User: How does this 81-residue minibinder sit on its target, protein gp14 from Salmonella phage P22?

Starting design: MSKEELKKEAIKLRDKYLKEMPMSDEEIDEIFDEADRIAEEKGIDGGYVKLFAMVLQNYAEDKGYPMDKVDEIARELAEMD

Target: MITFTPTRNIDLIEMVGNHPDIIAGSNNGDGYDYKPECRYFEVNVHGQFGGIVYYNEIQPMTFDCHAMYLPEIRGFSKEIGLAFWRYILTNTTVQCVTSFAARKFADGQMYCAMIGLKRVGTIKKYFKGVDDVTFYAATREELTELLNNGR

Predicted complex (target, then binder):
């Protein structure tokens, strides 16, 4: 069972975001700082805390979504992503989700594809004037179709 | 899907979508080599087709291939997995 619990626990969020295994792979090699404009959720997988999923509503009904998974639950990462799509489709008016991954981190690009996001394009030097970043998106309808075909 | 089957499908899709700027067989082999390198480095045991599709996209983008066509190839390959 996968559950999402809203959280404002800054210490927990930053502990997860600055975990050595997450810095190395997920945050483009950088540490993570809490952002008050984001909405954060604790992820629990079969009663075990597994990390943080969060989004920012960067435009009305457009959610820029990201995940920070601890190593012990990464085998469930696809299931968690699909469950989160089901969660936000059910509990919000979202019409478009976006995400991104630095091209140097293959795991992030693979993850975006695995959870049904479609490649939009690459913006060169997006992070710190150095790292190229690939952007992904899906509409509410595309996510709904994905979830119906996967069940 | 075996790597042999994946290569056959990648060639079919290259021929279907990249007629105006054909990707060579040697380039396809380079993409397999890079996918193998990443799989070994990261310990990736499953999802090789999706990894290949991602490497294909990155390679093609750097070389200036028409990405609308390449993204279609990548989607079709990933759906076969």
């Amino acid at each position: 069972m996968i559950t999402f619990t809203p959280t404002r626990n800054i210490d927990l969020i930053e502990m997860v975001g600055n975990h050595p295994d997450i810095i190395a792979g997920s945050n483009n090699g950088d540490g993570y700082d809490y952002k008050p404009e984001c909405r954060y959720f604790e992820v629990n997988v079969h009663g075990q805390f597994g990390g943080i999923v969060y989004y920012n509503e960067i435009q009305p009904m457009t959610f820029d979504c990201h995940a920070m998974y601890l190593p012990e639950i990464r085998g469930f990462s696809k299931e968690i992503g699909l469950a989160f799509w089901r969660y936000i489709l059910t509990n919000t008016t979202v019409q478009c989700v976006t995400s991104f991954a630095a091209r140097k981190f293959a795991d992030g690009q693979m993850y975006c594809a695995m959870i049904g996001l479609k490649r939009v394009g690459t913006i060169k030097k997006y992070f710190k004037g150095v790292d190229d970043v690939t952007f992904y998106a899906a509409t509410r309808e595309e996510l709904t179709e994905l979830l119906n075909n996967g069940r | 899907m075996s790597k042999e089957e994946l290569k056959k499908e990648a060639i079919k899709l290259r021929d279907k979508y990249l007629k105006e700027m054909p990707m060579s067989d040697e380039e396809i082999d380079e993409i397999f080599d890079e996918a193998d390198r990443i799989a070994e480095e990261k310990g990736i045991d499953g999802g090789y087709v999706k990894l290949f599709a991602m490497v294909l996209q990155n390679y093609a983008e750097d070389k200036g291939y028409p990405m609308d066509k390449v993204d279609e190839i990548a989607r079709e390959l990933a759906e076969m997995d």

Advisor: Binder helix 3 supplies most of the interface. Its L51 and M54, along with I38 and I44, cover a helical patch formed by the target's A106, Q109 and M110. The binder's N58 hydrogen-bonds to target R103 and Q109, while its E61, D62 and D71 form salt bridges with R103, R119 or both. All structures and binding changes here are computed predictions, unconfirmed by experiment.

User: What does K to H at position 50 do?

Advisor: The binder's K50, in helix 3, only grazes target M114. The substitution is predicted to be beneficial, and this variant becomes the incumbent, the best design so far and the basis for the next comparison. H50 rests against target A113 and M114, where a compact ring probably suits the nonpolar surface better than a charged lysine.

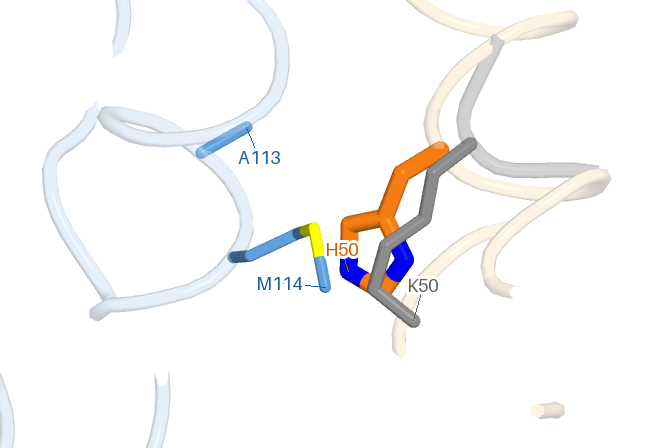
K to H at position 50 beside target A113 and M114, with the old side chain gray, the new one orange and target residues blue. Throughout, dashed lines are the polar contacts of just the one model drawn; the text follows the consensus of the predictions, so the two can differ.

User: What about M to L at position 54 with D to W at position 62?

Advisor: In helix 3, M54 contacts target A106 and Q109, and D62 pairs with target R103. Predicted affinity is far lower, so the incumbent stays. No reliable binding arrangement emerges, leaving the new contacts unknown. Losing the salt bridge or fitting a branched leucine could each be costly.

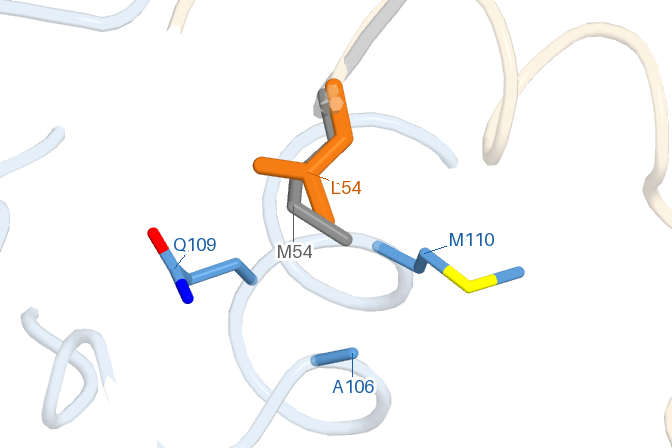
M to L at position 54, with target A106, Q109 and M110.

User: And D to E at position 15?

Advisor: D15, in helix 1, has no lasting contact with the target. The substitution is predicted to be neutral and is not kept. E15 also stays off the interface and retains the charge, which may explain why contact shifts elsewhere matter little.

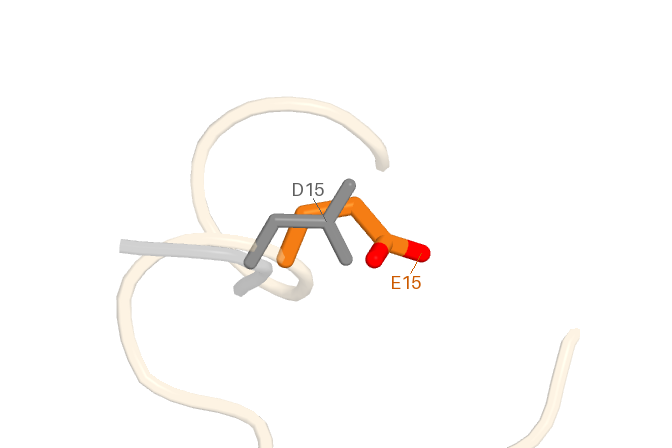
D to E at position 15, with no target residue near enough to show.

User: How about I to L at position 11 with G to E at position 46?

Advisor: I11, in helix 1, is off the interface, and the loop residue G46 just brushes target M110. The pair is predicted to be slightly advantageous and joins the incumbent. L11 and E46 engage the target no more than their predecessors, so contacts do not explain the gain.

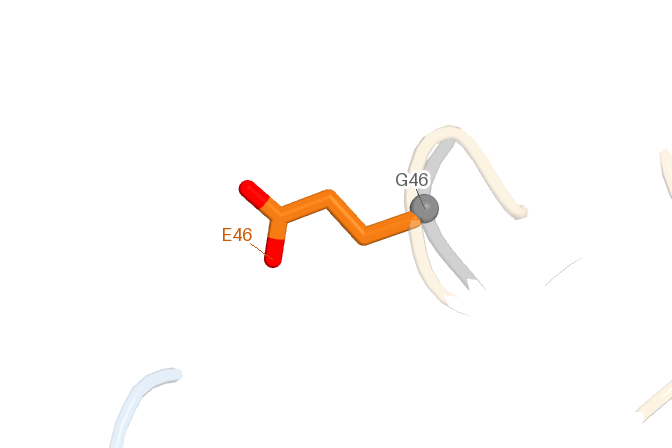
G to E at position 46, with no target residue close enough to draw.

User: Suppose D to E at position 15 comes with D to N at position 81?

Advisor: D15 makes no stable target contact, and the binder's terminal D81 lightly meets target R151. Predicted affinity is about unchanged, and neither substitution is retained. Neither new residue holds a target contact. Binder K42 gains a salt bridge to target D107 while binder N58 loses its hydrogen bond to Q109, changes that may offset each other.

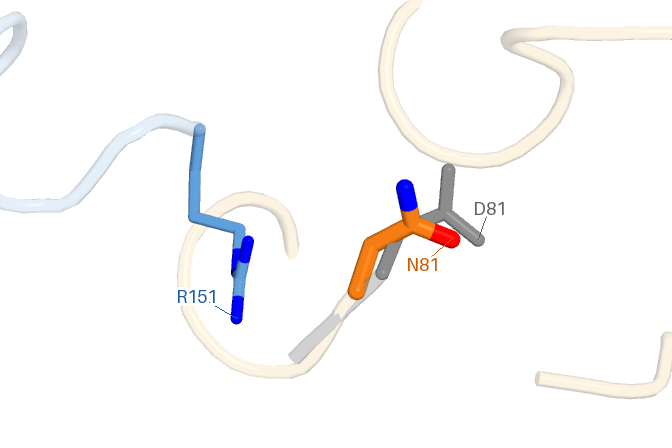
D to N at position 81, with target R151.

User: What happens with H to Y at position 50 and E to W at position 61?

Advisor: H50 lies against target A113 and M114. E61, also in helix 3, bridges target R103 and R119 and hydrogen-bonds to T122. This variant is predicted to be damaging and is set aside. Y50 keeps the histidine's partners, whereas W61 lies against target R103, T122, K124 and D132 without the glutamate's polar bonds. That loss is the likelier cause, though the substitutions are not separated.

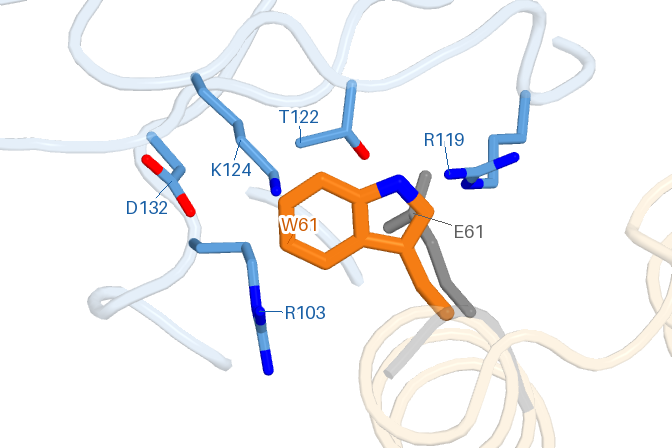
E to W at position 61, with target R103, R119, T122, K124 and D132.

User: And M to L at position 67?

Advisor: M67, in helix 4, only skims target R119. The substitution is predicted to be strongly deleterious, so methionine stays. L67 skims R119 too, but binder N58 loses a hydrogen bond to target R103, and binder D71 no longer nestles against R119. Methionine may help position the binder's helices in a way leucine cannot.

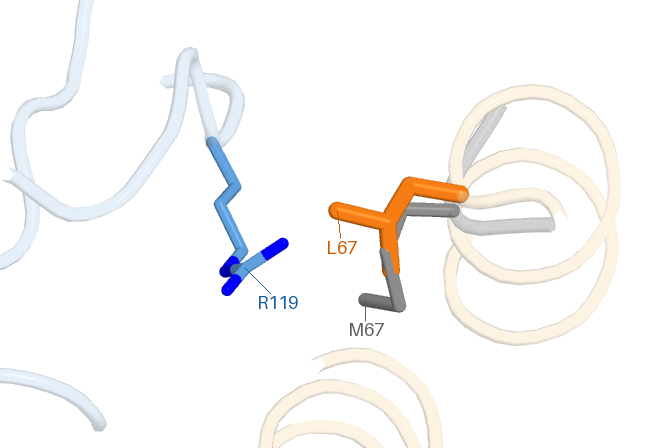
M to L at position 67, with target R119.

User: What about M to D at position 67 with A to F at position 78?

Advisor: M67 has that marginal contact with R119, and A78, also in helix 4, has a backbone hydrogen bond to target R151. Predicted affinity falls sharply, and the incumbent stands. D67 forms a salt bridge with R119 and F78 meets target A113, but binder D71 loses its own bridge to R119 and N58 again loses a bond to R103. This fits a structural role for methionine, although F78 may contribute.

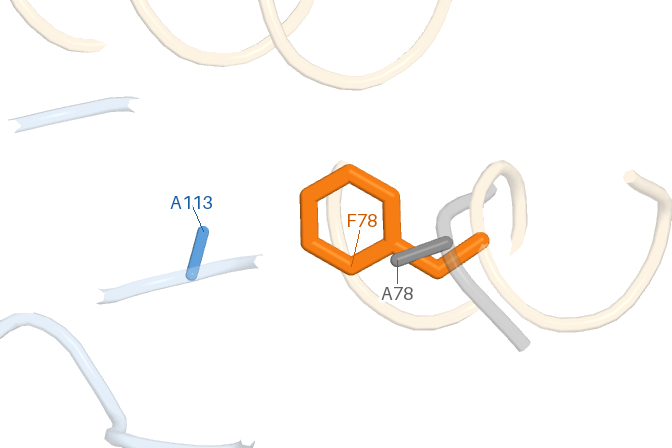
A to F at position 78, with target A113.

User: How do K to P at position 19 and M to I at position 80 fare?

Advisor: Neither K19 in helix 1 nor M80 in helix 4 steadily touches the target. The pair is predicted to be tolerated, with no real gain, and is not carried forward. Both new residues remain off the interface, which may be why even a helix-disrupting proline has little effect.

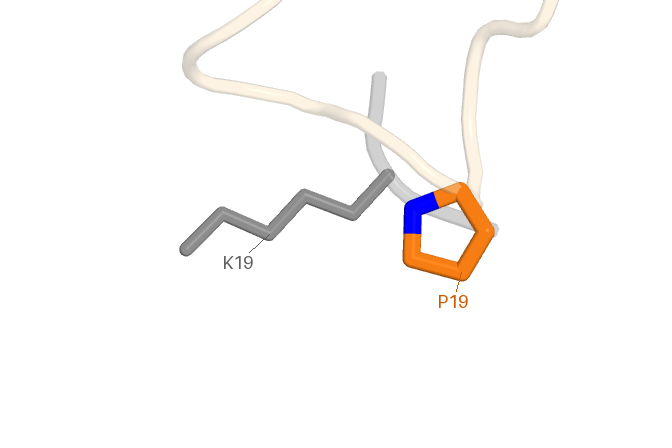
K to P at position 19, with no target residue within drawing range.

User: What of M to A at position 54 with R to E at position 75?

Advisor: M54 sits against target A106 and Q109. R75, in helix 4, touches target K118, putting like charges together. Predicted affinity is higher, making this the incumbent. A54 still touches Q109, and E75 forms a salt bridge with K118. Binder K42 also pairs with target D107, while H50 reaches target M110 and L51 reaches A106. Replacing repulsion with attraction plausibly helps, and alanine may let helix 3 settle closer, but neither can be credited alone.

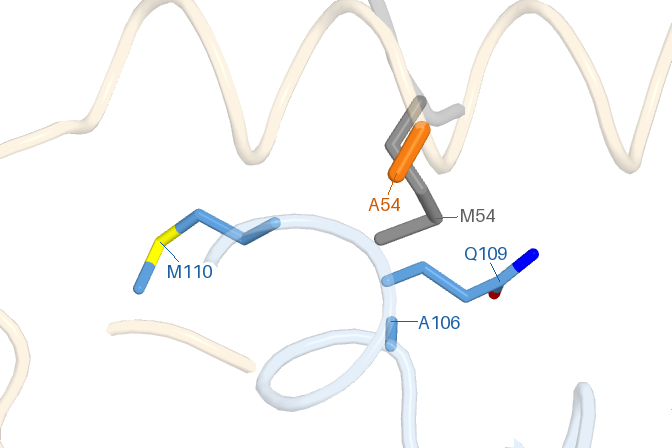
M to A at position 54, with target A106, Q109 and M110.

User: And E to Y at position 75?

Advisor: E75 holds the salt bridge to target K118. The change is predicted to be slightly damaging, so glutamate remains. Y75 leans on K118 and hydrogen-bonds to the backbone of target R119, which probably makes up for only part of the lost charge pairing.

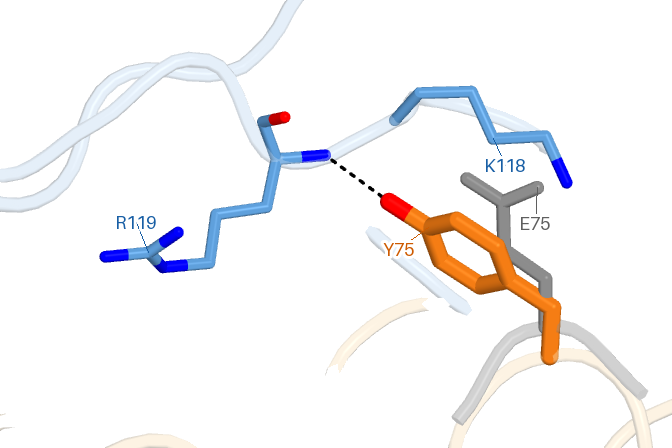
E to Y at position 75, with target K118 and R119.

User: What follows from N to L at position 58 with M to L at position 67?

Advisor: N58 lies against target R103 and hydrogen-bonds to it and to Q109, while M67 scarcely reaches target R119. This variant has much lower predicted affinity and is dropped. L58 keeps the backbone bond to R103 and touches R103 and A106, but cannot make side-chain hydrogen bonds. L67 stays marginal, and the salt bridges to target D107 and K118 disappear. Since L67 alone is predicted to be very damaging, the share due to L58 is unclear.

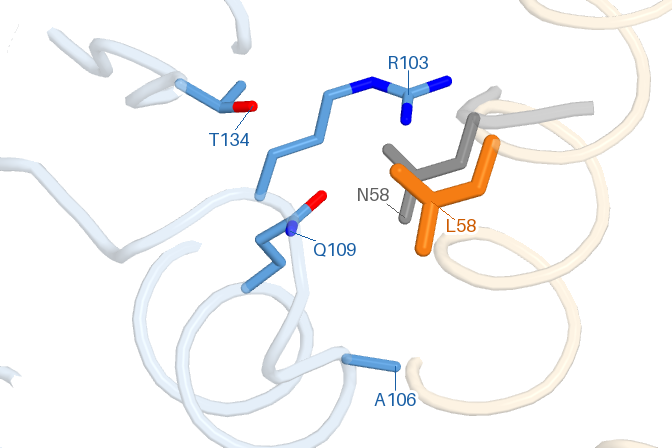
N to L at position 58, with target R103, A106, Q109 and T134.

User: What about N to W at position 58 by itself?

Advisor: N58 links target R103 and Q109. Tryptophan is predicted to be severely deleterious, so asparagine is retained. W58 contacts target A106 and hydrogen-bonds to Q109, but gives up R103, and binder K42 parts from target D107. The site seems to need a small polar side chain that reaches both R103 and Q109.

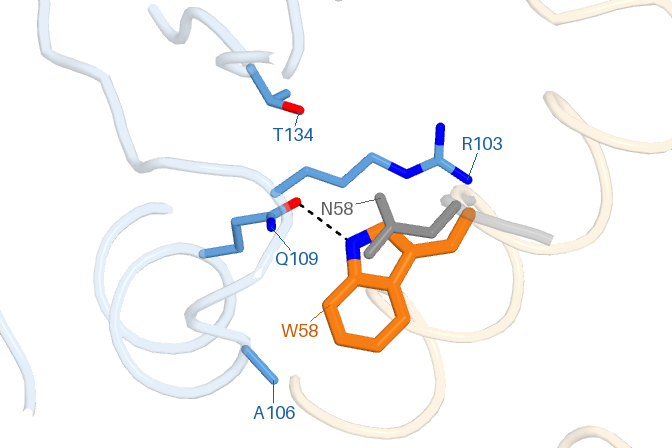
N to W at position 58, with target R103, A106, Q109 and T134.

User: And K to P at position 19 with D to N at position 81?

Advisor: In the incumbent, neither K19 nor D81 keeps a target contact. The combination is predicted to be neutral and is not adopted. P19 and N81 likewise stay clear of the target, the probable reason. Among shifts elsewhere, binder E75 loses its bridge to target K118, suggesting that this pairing is not essential.

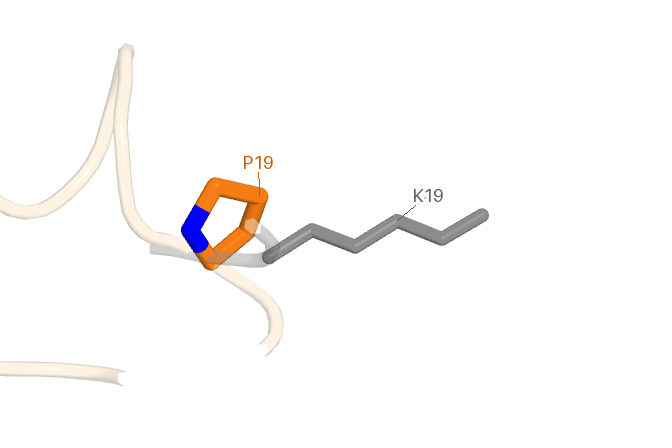
K to P at position 19, with no target residue near enough to appear.

User: Which design is best overall, and what does this target want?

Advisor: The best carries I to L at position 11, G to E at position 46, K to H at position 50, M to A at position 54 and R to E at position 75. Its predicted affinity is far higher than the starting design's, and its interface is modelled with confidence.

Final design: MSKEELKKEALKLRDKYLKEMPMSDEEIDEIFDEADRIAEEKGIDEGYVHLFAAVLQNYAEDKGYPMDKVDEIAEELAEMD

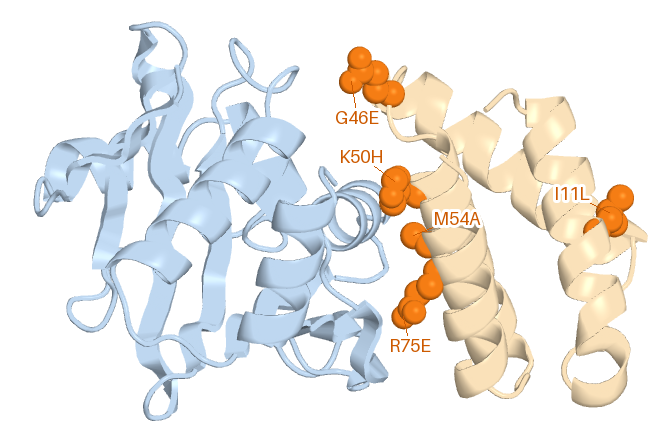
The whole final complex, with the target pale blue, the binder pale orange and side chains that differ from the start as orange spheres.

The predictions favor covering the target's helical patch, from A106 to M114, with nonpolar binder residues at 44 and 51 and a histidine ring rather than lysine at 50. Alanine suffices at 54, at least alongside E75. They also favor a small hydrogen-bonding asparagine at 58 and complementary charges around it: binder E61 and D62 for target R103, E61 and D71 for R119, E75 for K118, and K42 for D107.

They argue against bulk at 58 and against replacing M67, despite its scant target contact. Less certainly, because the evidence comes from paired substitutions, they disfavor tryptophan in place of the acids at 61 and 62, and a positive charge facing target K118.